# Side-chain changes in a minibinder against a Bacillota carbohydrate-binding protein

The target was a carbohydrate-binding protein from a Bacillota bacterium.

Target sequence: MHLDDRISMEPGSPHKGQQTRLEYRGLLMQSGADAVWMHYGFDGWKNVRDKKMERGPYGTFQCSAEILGSQEMNFCFKDSANNWDNNSGQNWVVRLS

Starting binder sequence: QNFRSLEEAERYLERLLRQRQREQQQANRERQRRLAAAEQALAQQGSTAAARRQLREANQPPATVKGLSVAEVRVLLRKVRAMLRRQRAQ

The predicted pose of the binder on its target:
């Protein structure tokens, strides 16, 4: 499921305990970052983790994450130099099932 | 911003990039200080509601300043440099 031009997520509305697969093709990829981490949390940035993303064959970044919350997943991205893509300050917020 | 040449645009974006990088580095240092303080609070108080709130707030990504972010300036600079390479190859 495409959330916007930068993010795909499958399943797009996961539930607690489920795995979701994320694909990132945003500003950090477009600016040539070699490595990207997803910075994510749940239910208002609780239980925050950083997950290093894998580079796919088309240059996009991908990872899987377990859903640890019940209401929403919060996330944004950073590279190895701590350049952030936080969706112009809004971050990404996905409702959970 | 209007520019008379691609070289002028490149110089402007390079200056802007340095400025935004300094601002972002300051924000990253402040975030790290807040994280350290939140971790200290958890160690001293245990997992109280106040300590957990402090940790959650410290784990927010850095705020975006108004205008172009470092990532946006880097993308624009990359595009301008590609245009310059094409121009110089002619």
């Amino acid at each position: 499921m495409h959330l916007d031009d930068r993010i795909s997520m499958e399943p797009g509305s996961p539930h607690k305990g489920q795995q979701t697969r994320l694909e990132y093709r945003g500003l950090l990829m477009q600016s040539g970052a070699d490595a990207v981490w997803m910075h994510y949390g749940f239910d208002g940035w609780k239980n925050v983790r950083d997950k290093k993303m894998e580079r796919g064959p088309y240059g996009t970044f991908q990872c899987s994450a377990e859903i640890l919350g019940s209401q929403e997943m919060n996330f944004c991205f950073k590279d190895s130099a701590n350049n952030w893509d936080n969706n112009s300050g809004q971050n990404w917020v996905v409702r959970l099932s | 911003q209007n520019f008379r040449s691609l070289e002028e645009a490149e110089r402007y974006l390079e200056r802007l990039l340095r400025q935004r990088q300094r601002e972002q580095q300051q924000a990253n240092r402040e975030r790290q200080r807040r994280l350290a303080a939140a971790e200290q609070a958890l160690a001293q108080q245990g997992s109280t509601a106040a300590a957990r709130r402090q940790l959650r707030e410290a784990n927010q990504p850095p705020a975006t300043v108004k205008g172009l972010s470092v990532a946006e300036v880097r993308v624009l600079l990359r595009k301008v440099r590609a245009m310059l390479r094409r121009q110089r190859a002619q």

All structures and binding effects reported here, however plausible, were computed rather than measured.

## P61M and T64N

The P61M/T64N mutant was predicted to bind more weakly than the starting design, and could not be placed reliably on the target. In the binder's loop, P61 had rested against target W45, C76 and W84, while T64 had touched S88 and hydrogen-bonded to the G89 backbone. Either change could have disturbed this arrangement.

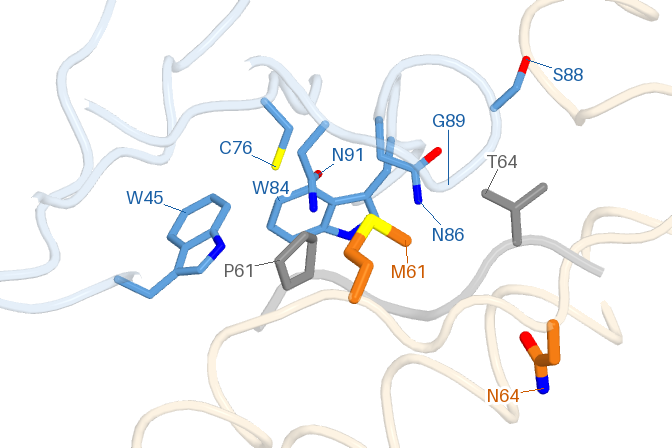
P61M and T64N near target W45, C76, W84, S88 and G89, with old side chains gray, new ones orange and target residues blue. The close-ups each come from a single predicted structure, whose polar contacts are dashed; the text counts only contacts that most of the models share.

## A71F

A71F was a predicted regression from the starting design. Binder A71, in helix 3, had sat against target L27, and phenylalanine left the pose uncertain. The ring probably needed more room than the site offered.

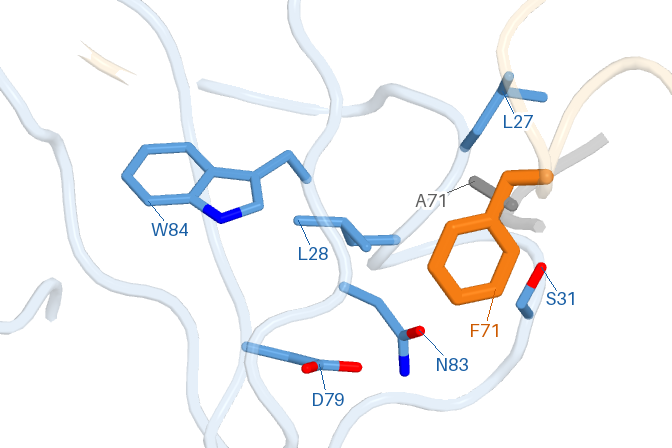
A71F beside target L27, L28, S31 and W84.

## R74I

R74I outperformed the starting design in predicted binding and was carried forward. The helix 3 arginine had only grazed target S31 and N83, whereas isoleucine settled against S31, and binder V70 gained contact with N83. A compact nonpolar group may have let the helix seat more closely.

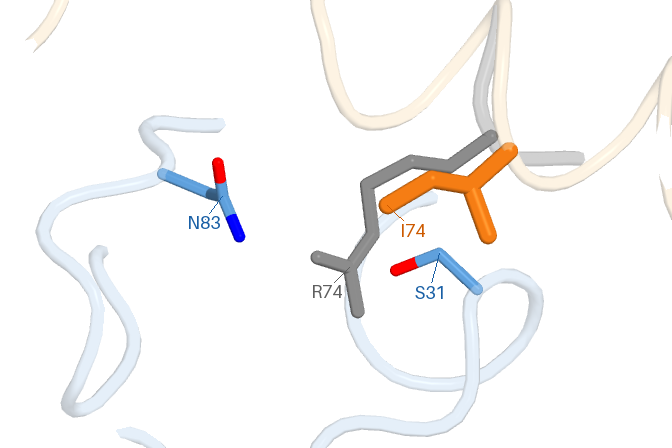
R74I with target S31 and N83.

## V75I

With V75I, the binder was expected to hold as tightly as the best design so far, and valine was retained. Both residues lay against target Q30 and S31, so the extra carbon apparently fitted without adding anything useful.

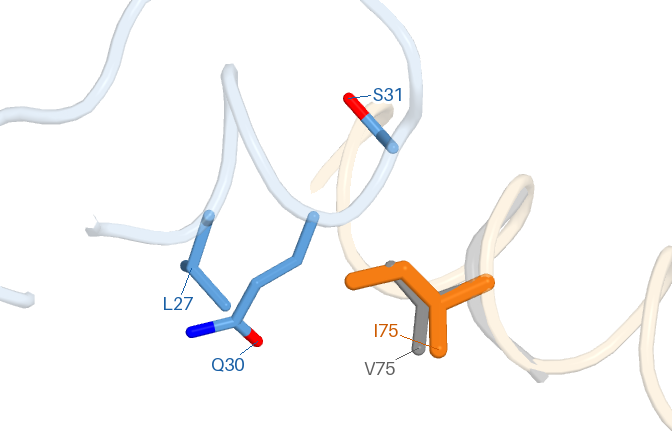
V75I with target L27, Q30 and S31.

## N28D

The N28D mutant was an equivalent binder in the prediction and was not adopted. Aspartate, nearly identical to asparagine in shape, preserved this helix 1 position's contact with target N82. Binder R78 lost its hydrogen bond to the target's Q30 backbone at no evident cost.

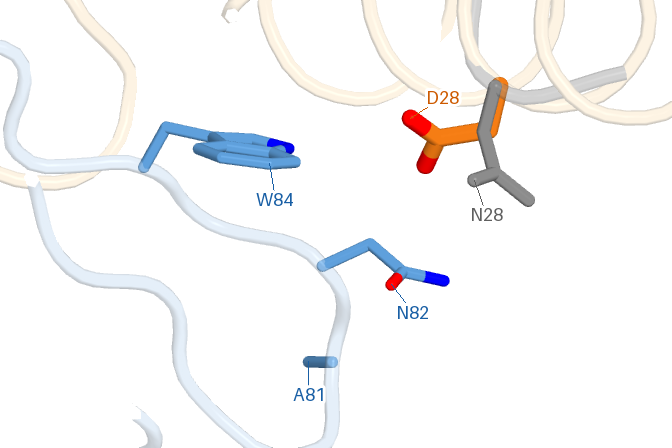
N28D with target A81, N82 and W84.

## T64D and E72I

T64D with E72I brought no predicted change from the best design so far, and neither was kept. Binder D64 touched target S88 and G89 but lacked threonine's hydrogen bond, while I72 met target L27 as glutamate had. Binder R78 again lost its bond to Q30. The changes could have been individually neutral or have offset each other.

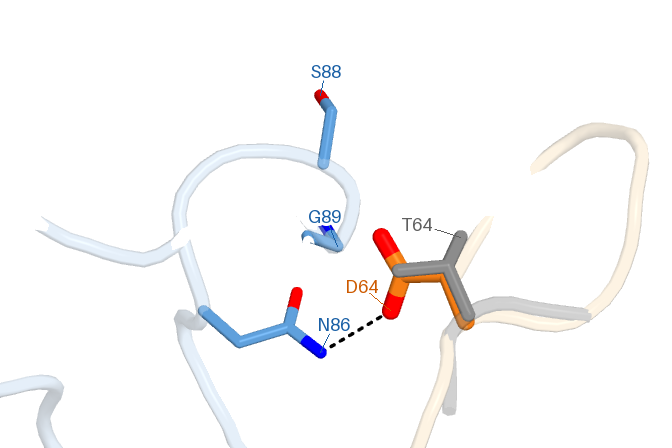
T64D with target N86, S88 and G89.

## Q32E and E72L

Q32E with E72L outperformed the best design so far in modelled binding, and both were carried forward. Binder position 32 had no lasting target contact before or after. At position 72, leucine gave target L27 a nonpolar partner, a plausible source of the gain, although the pair could not apportion credit. The improvement came despite binder Q24 losing its interactions with target N82 and N83.

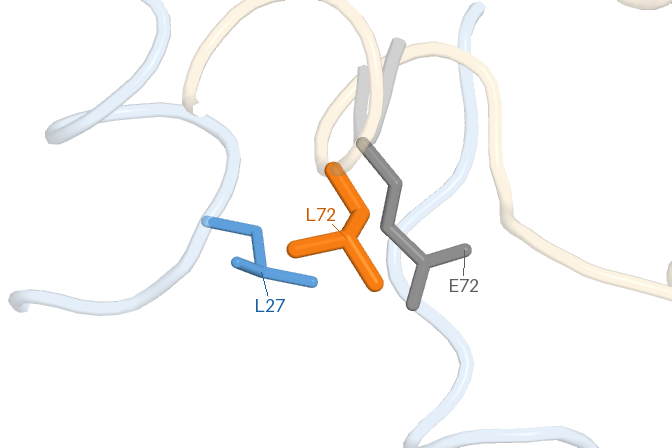
E72L beside target L27.

## L72E

The reversion L72E was predicted to loosen binding, so leucine stayed. Glutamate still reached target L27, but binder A71 lost touch with that residue, and renewed contact between binder Q24 and target N83 did not compensate. Because E32 remained, this mutant isolated the value of L72, probably as a better match for L27 than a carboxylate.

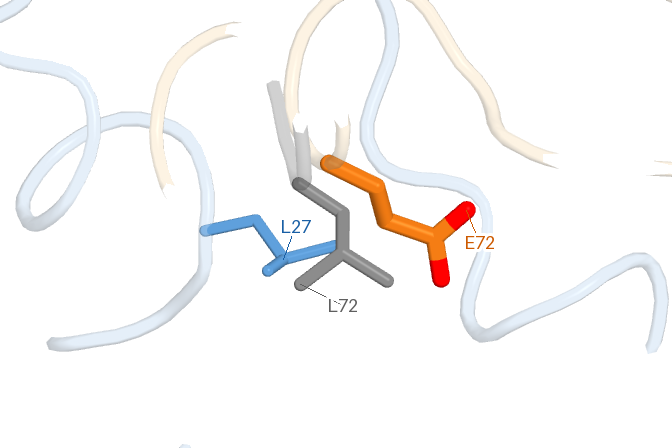
L72E beside target L27.

## V75S

The V75S mutant, set against the best design so far, was a weaker predicted binder and was discarded. Serine kept contact with target Q30 but lost S31, suggesting that it was too small and polar to cover the surface valine had occupied.

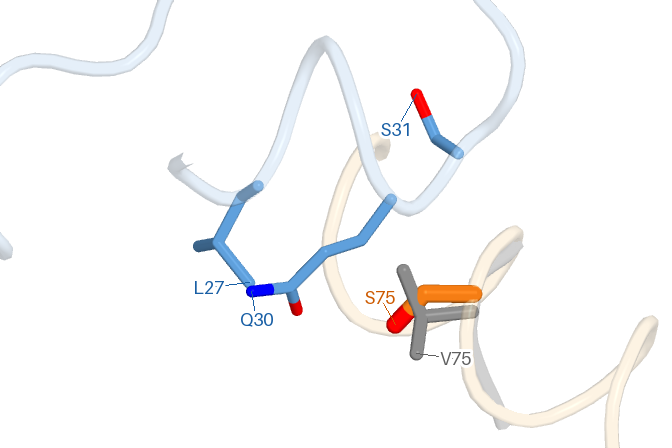
V75S with target L27, Q30 and S31.

## P62D

P62D left predicted binding essentially unchanged and was not kept. The loop proline had leaned on target W84, whereas aspartate only brushed N86. Neighbouring binder P61 gained contact with target H39 and a backbone hydrogen bond to N86, which may have balanced the loss.

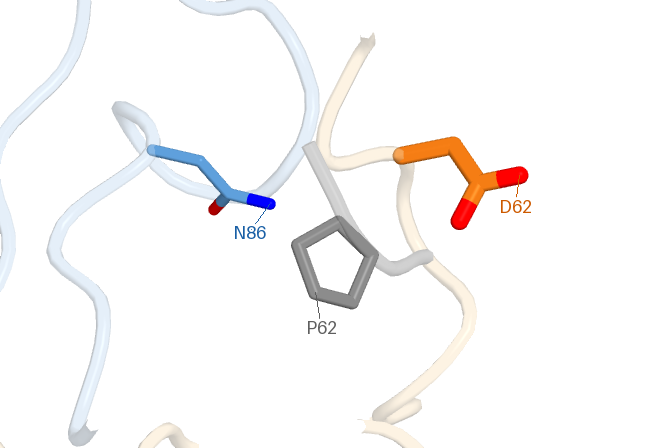
P62D near target N86, with the old binder superimposed on the new pose.

## R31F

R31F surpassed the best design so far in computed binding and was carried forward. Both side chains at this helix 1 position lay against target W84. Phenylalanine probably suited the indole better, offering a rigid aromatic face with no charge to desolvate.

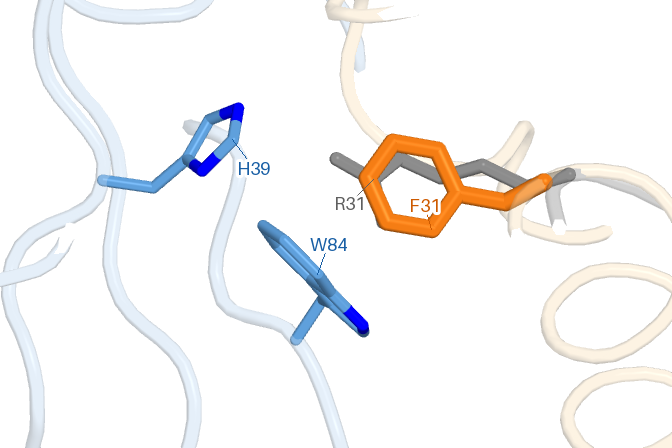
R31F with target H39 and W84.

## E57Q

With E57Q, the binder was expected to be as tight as the best design so far, and glutamate remained. Neither residue at this helix 2 position engaged the target consistently, which probably explained why removing the charge mattered little.

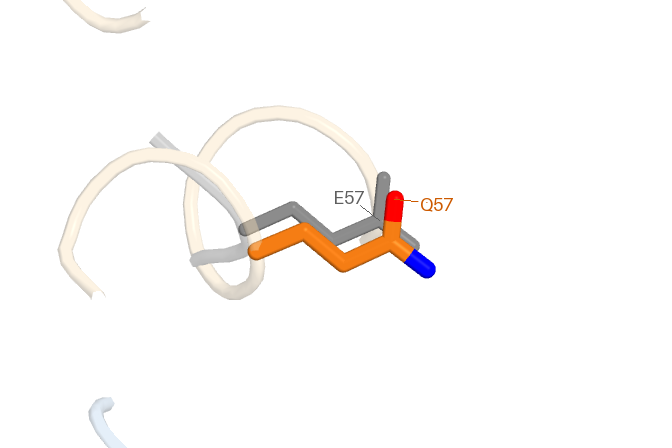
E57Q, with no target residue close enough to be drawn.

## N59G

The N59G mutant was an equivalent predicted binder and was not adopted. Glycine gave up the contact with target V48 but kept the hydrogen bond to target H39, which came from the binder's backbone and needed no side chain. Binder F31 also gained contact with H39.

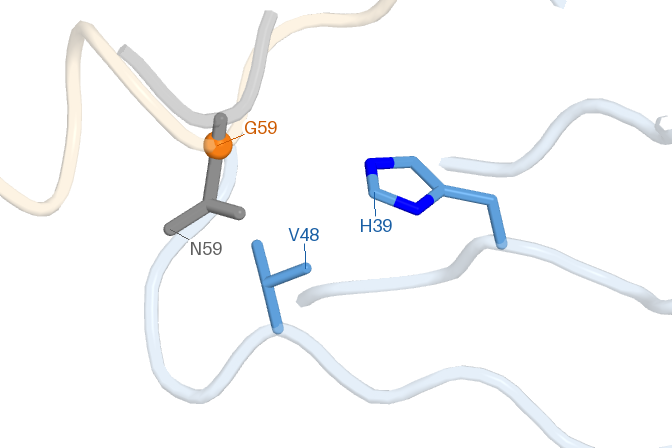
N59G with target H39 and V48.

## V75R

V75R was a large predicted regression from the best design so far and was rejected. Valine had fitted against target Q30 and S31, but arginine left no dependable bound arrangement. A long, charged side chain was probably hard to accommodate where the two helices met.

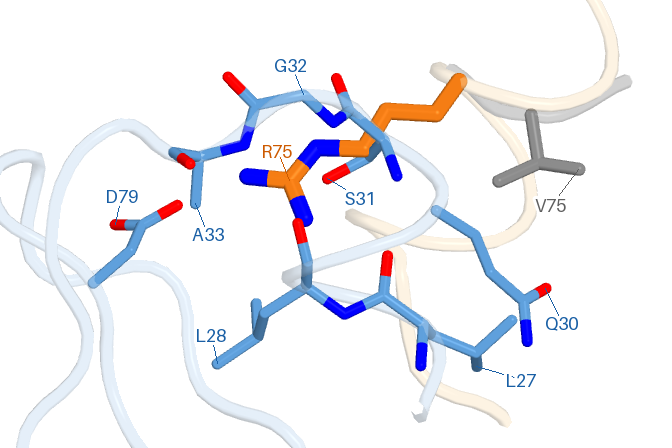
V75R near target L27, Q30, S31 and D79, with the mutant superimposed on the earlier design's pose.

## E57Q and N59G

Together, E57Q and N59G matched the best design so far in predicted binding, as each had alone, and were not kept. Binder Q57 stayed disengaged, and G59 retained its backbone bond to target H39 without reaching V48. New interactions of binder F31 with H39 and binder T64 with target N86 brought no net benefit.

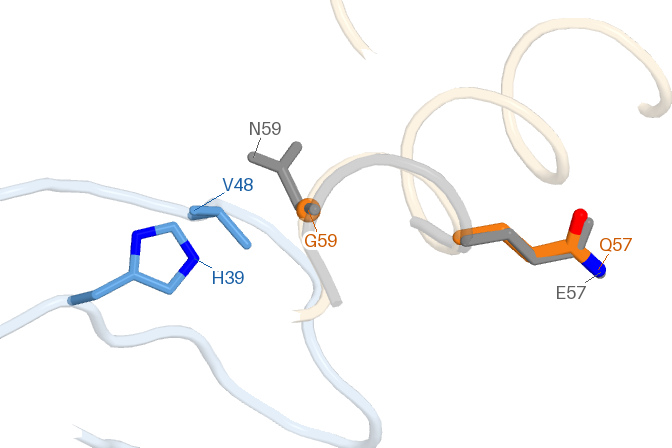
N59G and E57Q, with target H39 and V48.

## N59Q and A71V

N59Q with A71V gave a looser predicted binder than the best design so far, and both were dropped. Binder Q59 preserved the interactions with target H39 and V48, while V71 touched target L28 as well as L27. Crowding at position 71 would agree with the A71F result, but the valine was not tested alone.

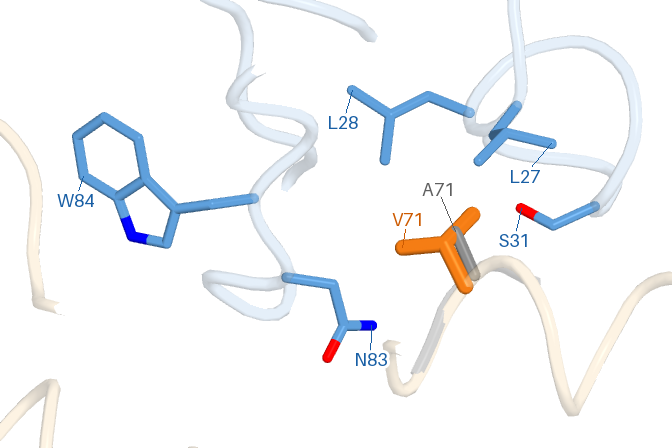
A71V with target L27, L28, S31, N83 and W84.

## F31Y

The F31Y mutant was predicted to bind more weakly than the best design so far, so phenylalanine stayed. Tyrosine still lay against target W84, and the contacts did not explain the loss. The added hydroxyl may have been partly buried without a partner.

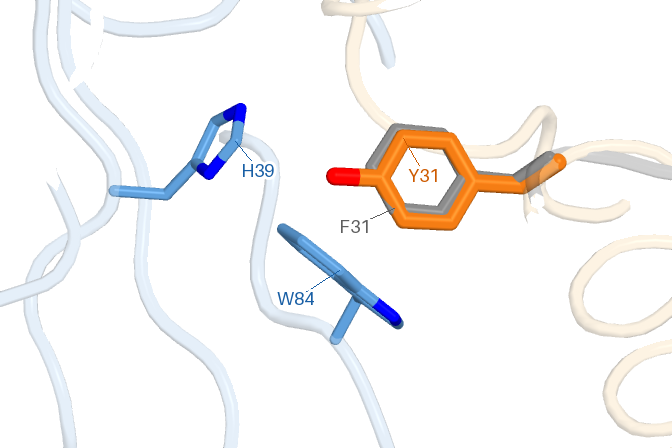
F31Y with target H39 and W84.

## N28T

N28T was a large regression in modelled binding and was rejected. In the best design so far, binder N28 hydrogen-bonded to target W84 and the N82 backbone. Threonine merely touched N82, and a new bond from binder Q24 to target N83 did not compensate. Its branched side chain probably lacked the polar reach shared by asparagine and the previously tolerated aspartate.

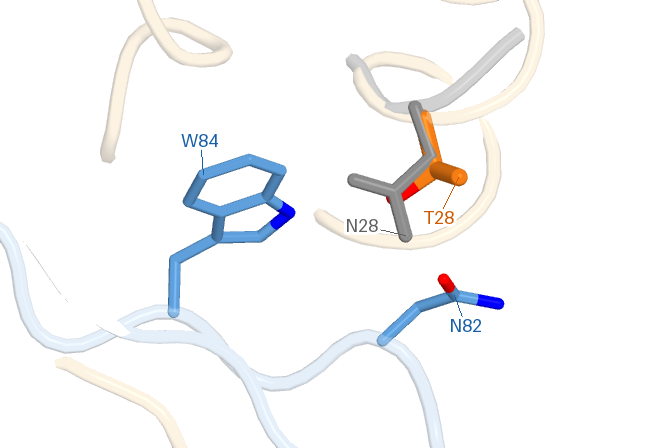
N28T with target N82 and W84.

## P61V

P61V matched the best design so far in predicted binding and was not adopted. Proline had touched target W45, C76, W84 and N91, whereas valine held no persistent contact. Binder R56 gained contact with W45, but this hardly explained why so extensive a loss was tolerated.

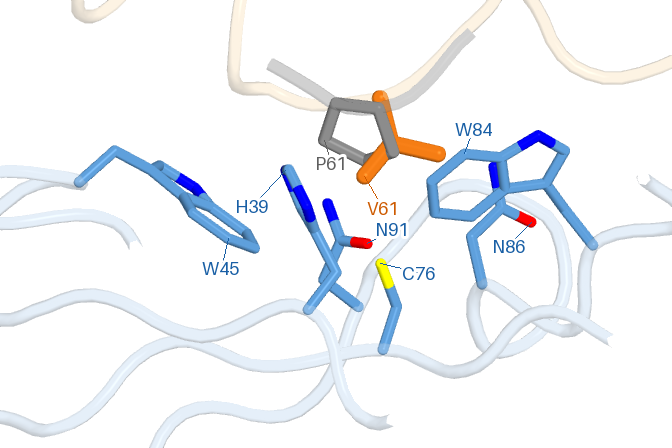
P61V with target H39, W45, C76, W84, N86 and N91.

## The final design

The best design overall carried R31F, Q32E, E72L and R74I. It had a confidently modelled interface and was predicted to bind far better than the starting design.

Final binder sequence: QNFRSLEEAERYLERLLRQRQREQQQANREFERRLAAAEQALAQQGSTAAARRQLREANQPPATVKGLSVALVIVLLRKVRAMLRRQRAQ

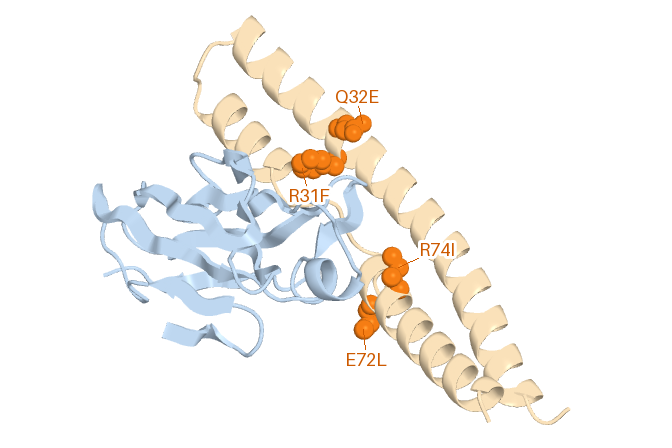
The final complex, with the target pale blue, the binder pale orange and side chains that differ from the start as orange spheres.

## What the predictions favored against this target

At the target helix bearing L27, Q30 and S31, the predictions favored closely sized nonpolar side chains from binder helix 3: alanine at 71, leucine at 72, isoleucine at 74, and valine or isoleucine at 75. They argued against glutamate at 72, serine or especially arginine at 75, and bulk at 71.

Around target N82 and W84, they favored phenylalanine at binder position 31 over arginine or tyrosine, and asparagine at 28 for its hydrogen bonds. Aspartate was tolerated at 28 in an earlier design, but threonine was strongly disfavored.

Binder residues 59 to 62 lay across target H39, W45, V48 and W84, yet accepted N59G, P61V and P62D individually, although P61M with T64N was disfavored. The predictions therefore favored attending first to fit and polarity at binder positions 28, 31, 71, 72, 74 and 75.